# Fitting a nanobody to a bacterial Rieske domain-containing protein

Target, a bacterial Rieske domain-containing protein: MTDQIRWVEAATLDELWQGEILDVELEGEPVLLVHLLDGAIRAYQGICPHQEVLLADGKWDEETNVLLCGGHHWEFDLTSGSGINPSGCRLYRYPVRTDGAAVRVGLPQDGERHYNRCPGT

Starting nanobody (VHH): EVQLVESGGGVVQPGGSLRLSCAASGSSFRSLNMYWYRQAAGIERELIATITRNGVGYYVDSVKGRFTISRDNSENTMYLQMNSLRAEDTGLYYCAARARRGRDREPYWGQGTLVTVSS

A model of the two together, with the target as the first chain:
């Protein structure tokens, strides 16, 4: 496997308005897309590191950029992918670009799956 | 469900001003983020401004400093104040809303109001 990135279309801007999140599956991988109110778009591995549930099913606050996941409401800042509570977690972030109305995500071609992680888990 | 009706479009000279309104009816206006889009001839519809349910406005660079988005929850109305208008601002202006998550992601669009900026 090479370390190249393969770009795939994940969504259109019509599917992901400013202030929204969207769950997509890219080649078997759950991916969380977020279109921040400032116009930035982020892509993260889509599984809550606390419980194996989708981050997209959490409680999203587009004004604070905080996502609460799972039954214990672990908090993540979706601008950076950093855990807020607990503070040691990090969401795996995929590259993103827009081409016209298309939102494209860069998938690593290293033959490995990339996961959201917390210390001690 | 939400129905949206725009008004306030018209013909104006460069440097002029217009105020667009978007009247909402049906479902609760107060719980929705609201959006202004525009569409020039031959171009895809583009977002120009967003206002959150709490009244915080966000703008694309091409309109920043010239346009102001606002809402009045007592009148169920969103506004777009457009100042220092330019020829490139010509187009159909749409208000829009959508549920932010969950089971119903149906978009609500107005019919559009035409803004023409010409000398």
């Amino acid at each position: 496997m090479t370390d190249q990135i393969r770009w795939v279309e994940a969504a259109t801007l019509d599917e992901l308005w400013q202030g929204e999140i969207l769950d997509v599956e890219l080649e078997g991988e759950p991916v969380l897309l977020v279109h921040l109110l400032d116009g930035a778009i982020r892509a993260y591995q889509g599984i809550c590191p606390h419980q194996e549930v989708l981050l997209a099913d959490g409680k999203w606050d587009e004004e604070t950029n905080v996502l609460l996941c799972g039954g214990h409401h672990w908090e993540f800042d979706l601008t950076s992918g950093s855990g807020i509570n607990p503070s040691g977690c990090r969401l795996y972030r995929y590259p993103v670009r827009t081409d016209g109305a298309a939102v494209r995500v860069g998938l690593p071609q290293d033959g490995e799956r990339h996961y959201n992680r917390c210390p001690g888990t | 469900e939400v129905q949206l009706v725009e008004s306030g479009g018209g013909v104006v000279q460069p440097g002029g001003s217009l105020r667009l309104s978007c009247a909402a009816s049906g479902s609760s206006f107060r719980s929705l983020n609201m959006y202004w889009y525009r569409q020039a001839a031959g171009i895809e519809r583009e977002l120009i401004a967003t206002i959150t349910r709490n009244g915080v406005g966000y703008y694309v660079d091409s309109v920043k400093g010239r346009f102001t988005i606002s809402r009045d929850n007592s009148e169920n109305t969103m506004y777009l104040q457009m100042n220092s208008l330019r020829a490139e601002d010509t187009g159909l202006y749409y208000c829009a809303a959508r549920a932010r998550r969950g089971r119903d992601r149906e978009p609500y669009w107005g019919q559009g109001t035409l803004v023409t900026v010409s000398s």

The site includes target residues Asp14 to Leu22, along with Leu37 and parts of the stretch from Ala56 to Glu63. It is acidic, with carboxylates such as Glu20, Glu62 and Glu63, but also offers the ring of Trp17. In the starting design, binder residues Tyr35, Ala96, Arg98, Pro107 and Trp109 gather around that tryptophan, while the binding loops CDR2 and CDR3 present arginines to the glutamates.

Every verdict on binding comes from a prediction of the interface, so structures and outcomes alike are computed, not measured. Numbering is sequential along each chain rather than by an antibody scheme. All changes are in the binder, and each trial is made from and compared with the working design, the best so far.

## CDR3 and the acidic patches

Problem: What happens in trial 1, with Arg100Asn and Arg105Glu?

Solution: The variant ranks far lower and is dropped. Binder Arg100 forms a salt bridge with target Glu62, while binder Arg105 pairs with target Glu20 and hydrogen-bonds to the target's Glu15 backbone. The variant cannot be placed reliably, so its contacts are unknown, but a new carboxylate beside Glu20 is plausibly repelled.

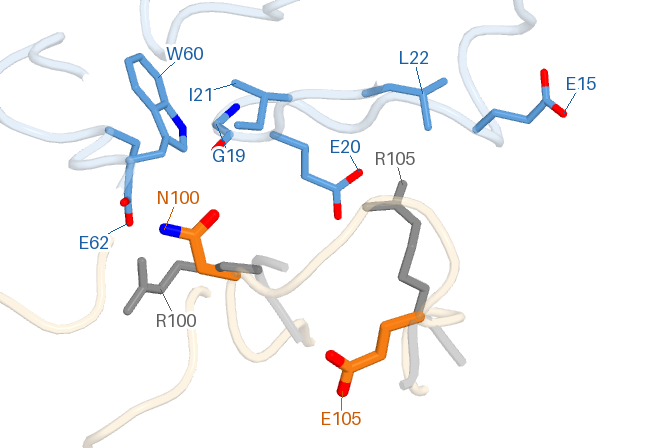
Arg100Asn and Arg105Glu are overlaid on the earlier pose near target Glu15, Glu20 and Glu62, with old side chains gray, new ones orange and target residues blue. These views use one predicted model apiece and draw its polar contacts as dashes; the text follows the consensus of the predictions, so the two can differ.

Problem: How do Arg53Phe and Arg100Leu fare in trial 2?

Solution: They come out far behind in the prediction and are not kept. Both binder arginines pair with target Glu62, and Arg53 also reaches target Glu63. No dependable pose emerges for the variant. Two greasy side chains may be poor neighbors for carboxylates, which need water or polar partners.

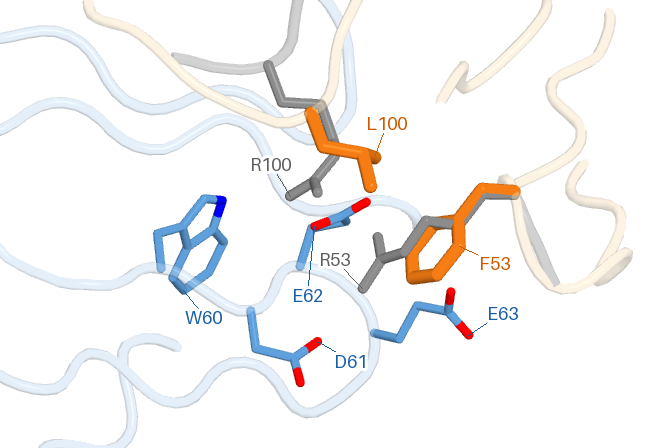
Arg53Phe and Arg100Leu are laid onto the earlier pose beside target Trp60, Glu62 and Glu63.

Problem: What is the effect of Asn33His, Ala99Arg and Arg100Trp in trial 3?

Solution: The predicted effect is strongly negative, so the start remains the working design. There, binder Asn33 and Arg100 both engage target Glu62, and binder Ala99 grazes target Glu20. All three replacements are bulky and may crowd the site, though the model leaves their placement uncertain.

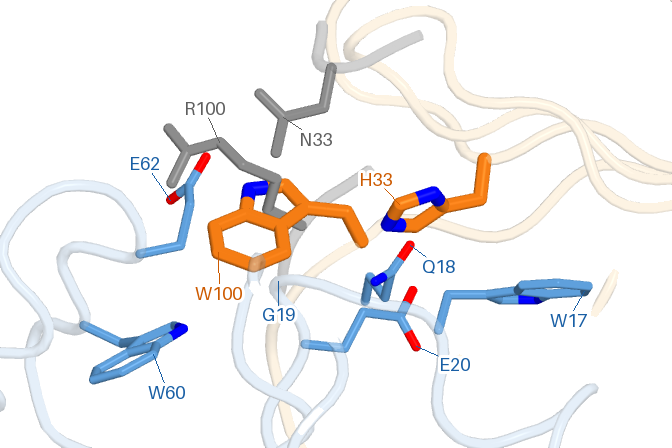
Arg100Trp and Asn33His appear with target Trp17, Glu20, Trp60 and Glu62.

Problem: Where do Tyr35Phe, Val56Leu, Arg100Ser and Arg101Gly leave the design in trial 4?

Solution: It ranks lower, and the changes are discarded. Phenylalanine lacks the hydroxyl that binder Tyr35 offers to the backbone of target Gln18. The replaced arginines engage target Glu62 and the target's Gly58 backbone, whereas binder Val56 only brushes target Glu63. Lost polar bonds are a possible cause, but there is no trustworthy new pose to check.

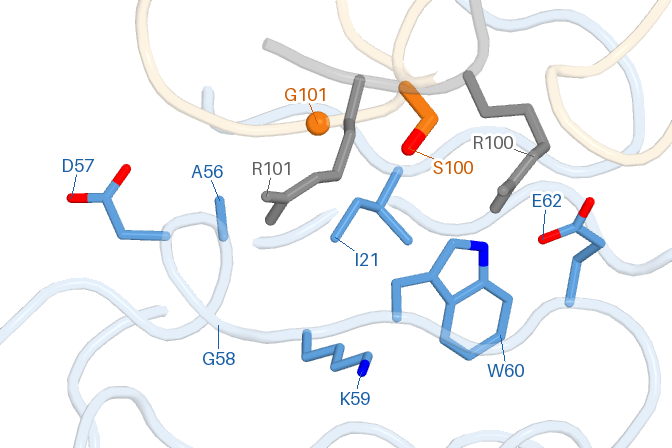
Arg100Ser and Arg101Gly are shown near target Ile21, Gly58, Trp60 and Glu62.

## Around target Trp17 and Leu37

Problem: What follows from Asn54Asp, Tyr58Phe and Ala96Lys in trial 5?

Solution: By the model, this variant is far less likely to bind, and it is set aside with its pose unresolved. Binder Asn54 hydrogen-bonds to target Glu63, binder Tyr58 rests on target Leu37, and binder Ala96 sits against target Trp17. Aspartate may repel the glutamate, and lysine may be too long for the space beside the tryptophan.

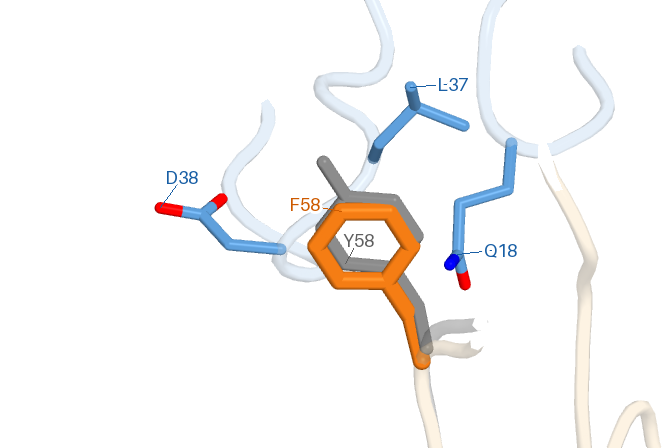
Tyr58Phe is overlaid on the earlier pose near target Gln18, Leu37 and Asp38.

Problem: How does trial 6 turn out, with Asn33Arg, Ala96Tyr, Ala97Leu and Arg98Lys?

Solution: The modelled interface deteriorates sharply, and nothing is carried forward. Binder Arg98 lies against target Trp17, pairs with target Glu20 and bonds to the target's Asp14 backbone, a combination suited to its flat guanidinium group. Lysine may not manage all three. Enlarging the two alanines near Trp17, or the asparagine bonded to target Glu62, could also contribute, though the new contacts are unknown.

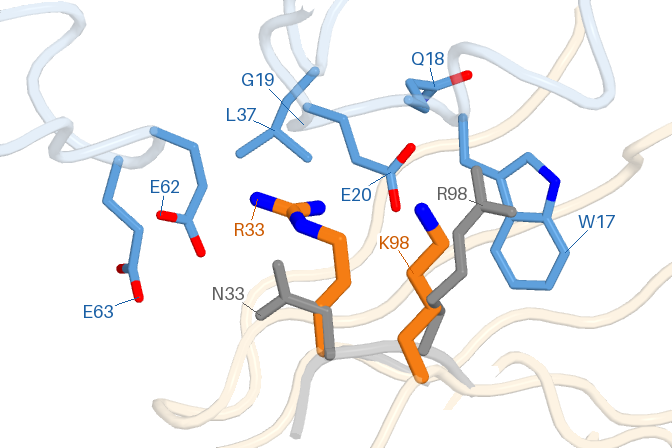
Arg98Lys and Asn33Arg are laid onto the earlier pose with target Trp17, Glu20 and Glu62.

## CDR2, CDR3 and the target's Gly19 to Leu22 strand

Problem: What do Asn54Ser, Gly57Thr, Tyr58Ser and Arg100Pro do in trial 7?

Solution: The variant comes out ahead in the prediction and becomes the working design. Binder position 100 gives up its salt bridge with target Glu62. As proline, it nestles against target Glu20 and makes a backbone-to-backbone hydrogen bond with target Ile21, perhaps because its ring holds the loop in a suitable shape.

Binder Ser58 keeps contact with target Leu37 and adds a bond to its backbone, binder Asn33 switches from target Glu62 to the target's Gly19 backbone, and binder Val56 settles against target Leu37 and Glu63. In exchange, binder positions 52 and 54 lose their hydrogen bonds to Glu63, and binder Tyr35 loses its packing against target Gln18. Position 57 makes no lasting contact either way, and no single change can take the credit.

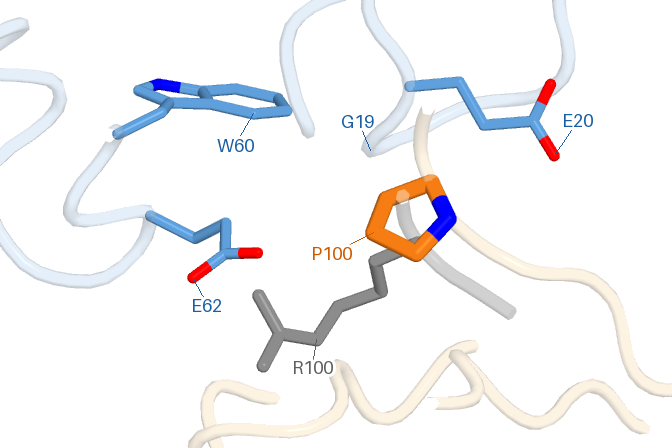
Arg100Pro is shown with target Gly19, Glu20, Trp60 and Glu62.

Problem: How do Ser28Ile, Val56Ala and Arg103Pro fare in trial 8?

Solution: The predicted effect is positive, and all three are kept. Binder Ala56 only grazes target Leu37, where valine pressed against both it and target Glu63. Binder position 103 loses a salt bridge with target Asp23, and position 28 stays out of steady contact. Binder Arg101 gains packing against target Trp60, but the contacts do not readily explain the result.

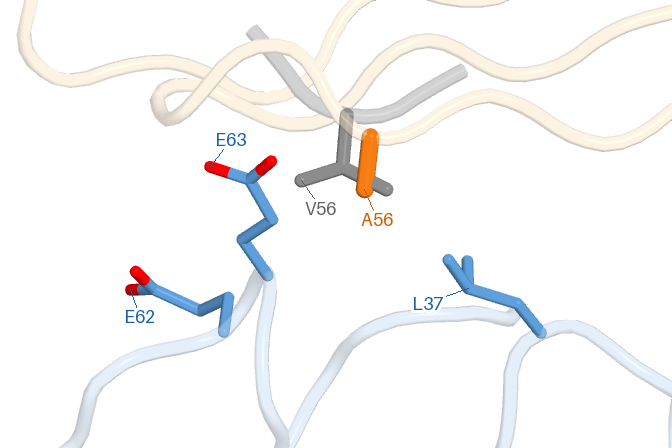
Val56Ala appears beside target Leu37, Glu62 and Glu63.

Problem: What comes of Tyr35Phe, Ala56Trp, Arg101Phe and Arg105Lys in trial 9?

Solution: The variant ranks far lower and is dropped, without a credible pose. Binder Arg101 bonds to the backbones of target Ala56 and Gly58, and binder Tyr35 to that of target Gln18. Phenylalanine side chains can do neither, which may explain the loss. Lysine may also miss Arg105's double hold on target Glu15 and Glu20, while tryptophan adds bulk near target Leu37.

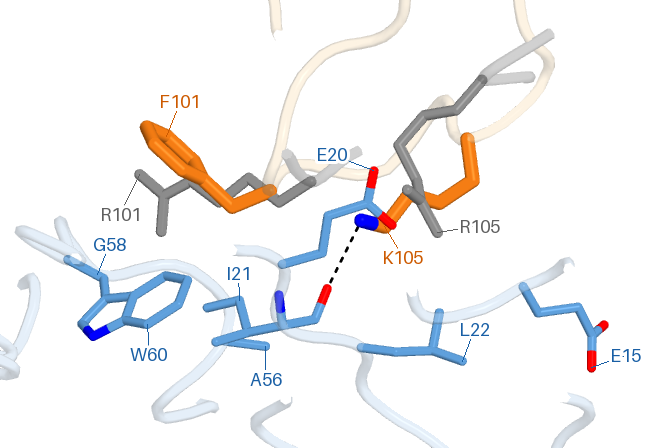
Arg101Phe and Arg105Lys are shown with target Glu15, Glu20, Ile21, Ala56 and Gly58.

Problem: What is the effect of Arg53Ser and Ala99Arg in trial 10?

Solution: The modelled interface improves greatly, and both changes enter the working design. Binder position 53 loses its salt bridge with target Glu62, but binder Thr52 now leans on that glutamate and binder Ser54 hydrogen-bonds to it. Binder Arg105 gains contact with target Leu22, while binder Pro100 and Arg101 stop packing against target Trp60.

Arg99, like the alanine before it, hardly meets target Glu20. The smaller serine may let CDR2 settle closer while the new arginine preserves overall charge, but the contacts leave the size of the gain unexplained.

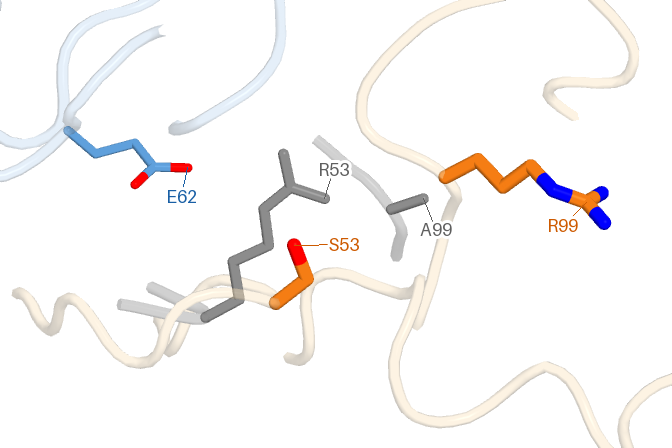
Arg53Ser and Ala99Arg are drawn with target Glu62.

Problem: Where do Ala56Leu, Pro100Gly and Arg101Tyr lead in trial 11?

Solution: The result is far less likely to bind, by the model, and is discarded. Binder Ala56 now contacts target Glu63, while binder Pro100 and Arg101 hold target Ile21, the arginine also bonding to target backbone at Ala56 and Gly58. The new arrangement is uncertain, but glycine may loosen the loop, and tyrosine has fewer hydrogen-bond donors than arginine.

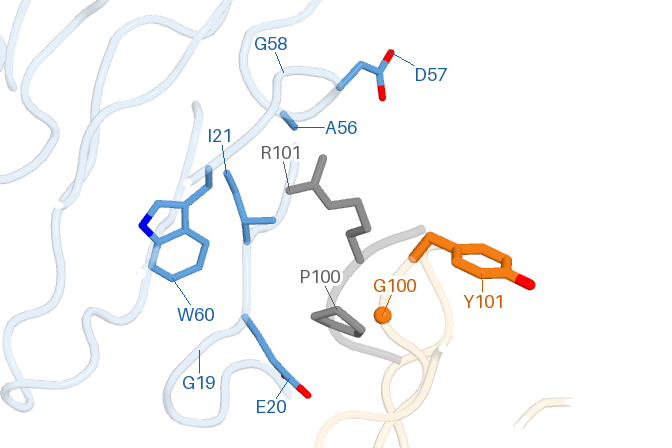
Arg101Tyr and Pro100Gly are overlaid on the earlier pose near target Glu20, Ile21 and Gly58.

## Polar contacts at target Gln18, Glu20 and Glu62

Problem: How does trial 12 go, with Ser54Ile, Ser58Asp and Ala97Val?

Solution: It comes out far behind in the prediction, so the working design stands. Binder Ser54 bonds to target Glu62, binder Ser58 now bonds to target Gln18 while touching target Leu37, and binder Ala97 skims target Trp17. Isoleucine has no hydroxyl, and aspartate brings negative charge to an acidic site. Either could matter, though no reliable pose shows how.

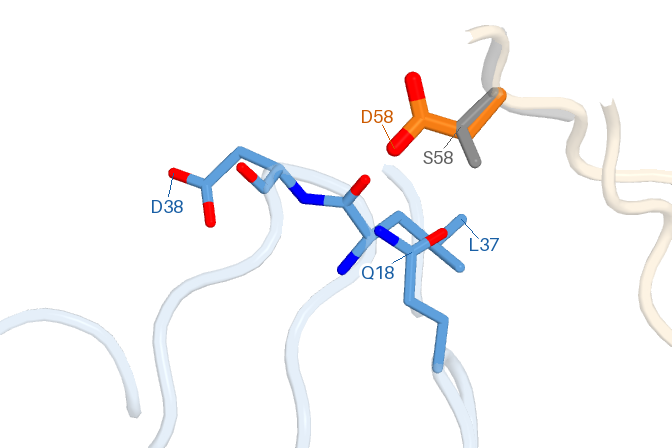
Ser58Asp is laid onto the earlier pose beside target Gln18, Leu37 and Asp38.

Problem: What happens with Ser54Asp, Arg99Tyr and Pro100Leu in trial 13?

Solution: Their predicted effect is strongly negative, and none is retained. Aspartate replaces the hydroxyl bonded to target Glu62, tyrosine removes a positive charge near target Glu20, and leucine displaces the proline paired with target Ile21. The variant's placement is doubtful, with charge repulsion and a looser loop as possible causes.

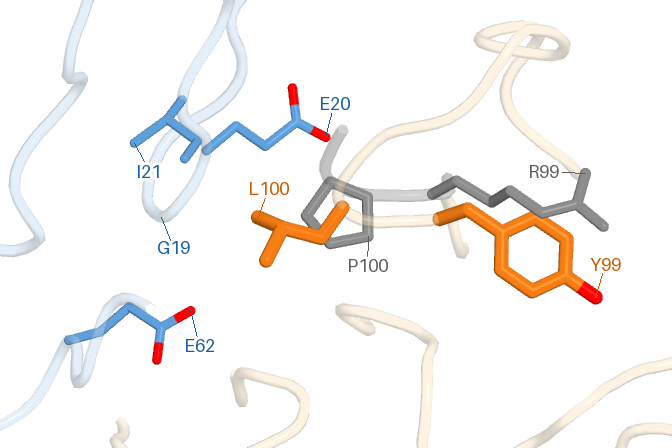
Pro100Leu and Arg99Tyr appear with target Gly19, Glu20, Ile21 and Glu62.

Problem: How do Ser54Tyr, Ser58Asp, Pro100Val and Arg101Ser compare in trial 14?

Solution: They rank far lower and are left behind. The replaced binder residues supply hydrogen bonds to target Glu62 and Gln18 and to target backbone at Ile21, Ala56 and Gly58. Disturbing both loops together may be why the model finds no convincing fit.

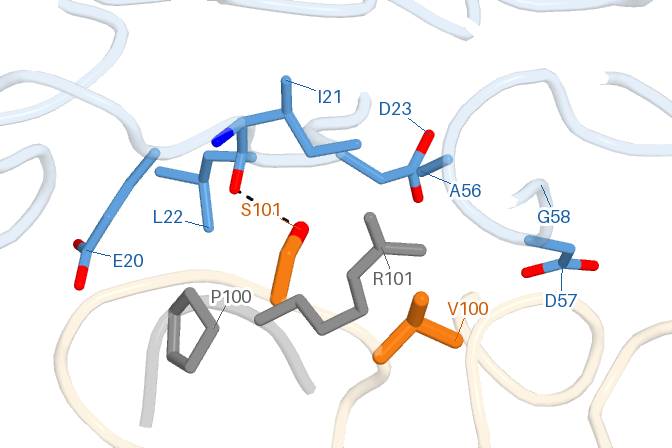
Arg101Ser and Pro100Val are shown near target Glu20, Ile21, Ala56 and Gly58.

Problem: What results from Tyr35Phe, Ser58Asp and Arg98His in trial 15?

Solution: The modelled interface deteriorates badly, and the variant is dropped with its contacts unresolved. Two binder hydroxyls that serve target Gln18 disappear. Histidine, shorter and mostly neutral, probably cannot span target Asp14, Trp17 and Glu20 as binder Arg98 does.

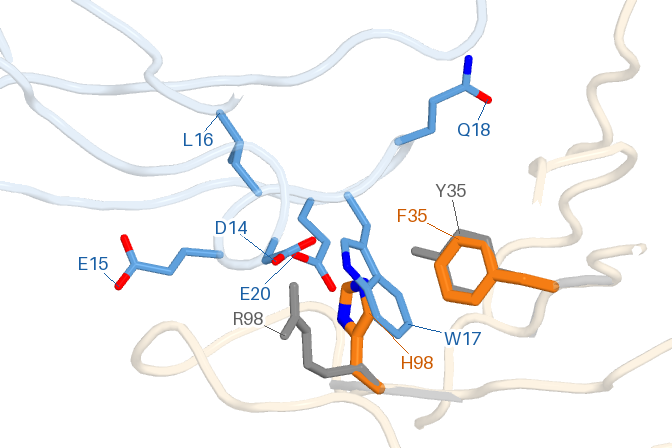
Arg98His and Tyr35Phe are overlaid on the earlier pose with target Asp14, Trp17, Gln18 and Glu20.

Problem: What do Tyr35Arg, Ser54Met, Arg98Asp and Arg105Thr do in trial 16?

Solution: By the model, they make binding far less likely, and they are not adopted. The nanobody takes a different pose, with binder positions 35, 98 and 105 out of steady contact. Binder position 54 leaves target Glu62 for target Asp23, Val24 and Glu25. Losing the grip on target Trp17 and Glu20 probably undoes the original fit.

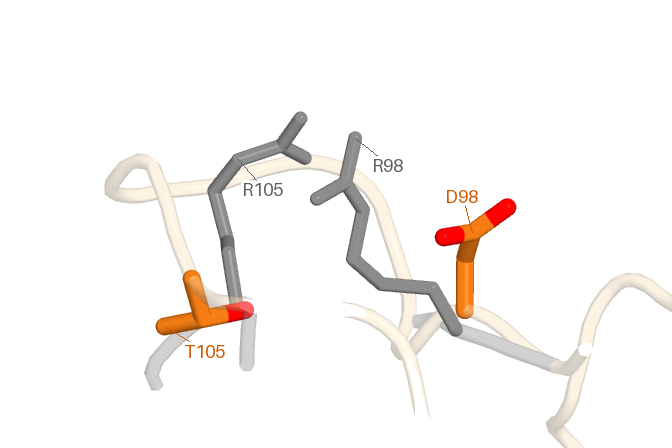
Arg98Asp and Arg105Thr are shown with the old binder laid onto the new pose, and no target residue near enough to draw.

Problem: How do Ser53Arg, Ser58Gly, Arg101Ser and Pro103Arg fare in trial 17?

Solution: The variant ranks far lower and is not kept. Binder Arg53 regains its salt bridge with target Glu62, but binder Gly58 loses the bond to target Gln18 and only brushes target Leu37, which binder Thr50 now contacts. Binder Ser101 still touches target Ile21 but lacks the bonds to target Ala56 and Gly58. Binder Arg105 slips off target Leu22, and binder position 103 stays unengaged. The restored bridge apparently does not offset the losses.

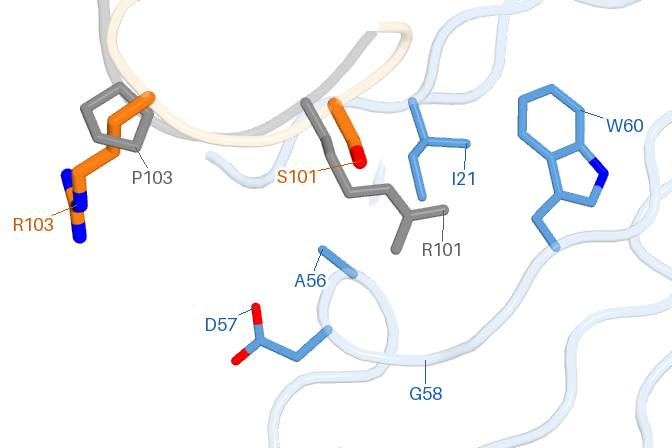
Arg101Ser and Pro103Arg appear with target Ile21, Ala56, Gly58 and Trp60.

## The whole interface

The best design overall is that of trial 10: EVQLVESGGGVVQPGGSLRLSCAASGSIFRSLNMYWYRQAAGIERELIATITSSGATSYVDSVKGRFTISRDNSENTMYLQMNSLRAEDTGLYYCAARRPRGPDREPYWGQGTLVTVSS

It carries Ser28Ile, Arg53Ser, Asn54Ser, Val56Ala, Gly57Thr, Tyr58Ser, Ala99Arg, Arg100Pro and Arg103Pro. It ranks far higher than the start, and its interface is predicted with confidence.

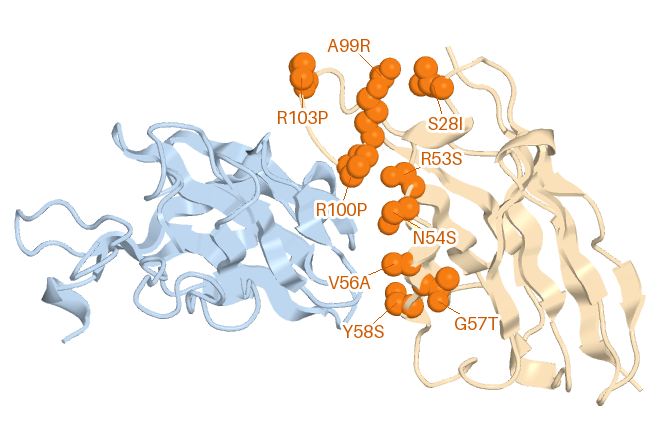
The final complex shows the target in pale blue and the binder in pale orange, with side chains that differ from the start as orange spheres.

The predictions favor a binder that surrounds target Trp17 with Tyr35, a small Ala96, Arg98, Pro107 and Trp109, and offers target Gln18 hydroxyls from positions 35, 50 and 58. In CDR3, they favor arginines that do several jobs: binder Arg98 and Arg105 pair with target Glu20 while bonding to target backbone, and binder Arg101 combines packing with backbone bonds. The preferred design also sets Pro100 against the target strand at Glu20 and Ile21, and has small CDR2 residues, with Ser54 bonding to target Glu62.

They disfavor combinations that add acidic side chains, enlarge binder positions 96 and 97, put bulk at 54 or 56, or replace Tyr35, Pro100 or those three arginines. Salt bridges alone are a poor guide, since every step forward gives one up. Because the changes always come in groups, each preference at a single position remains an inference.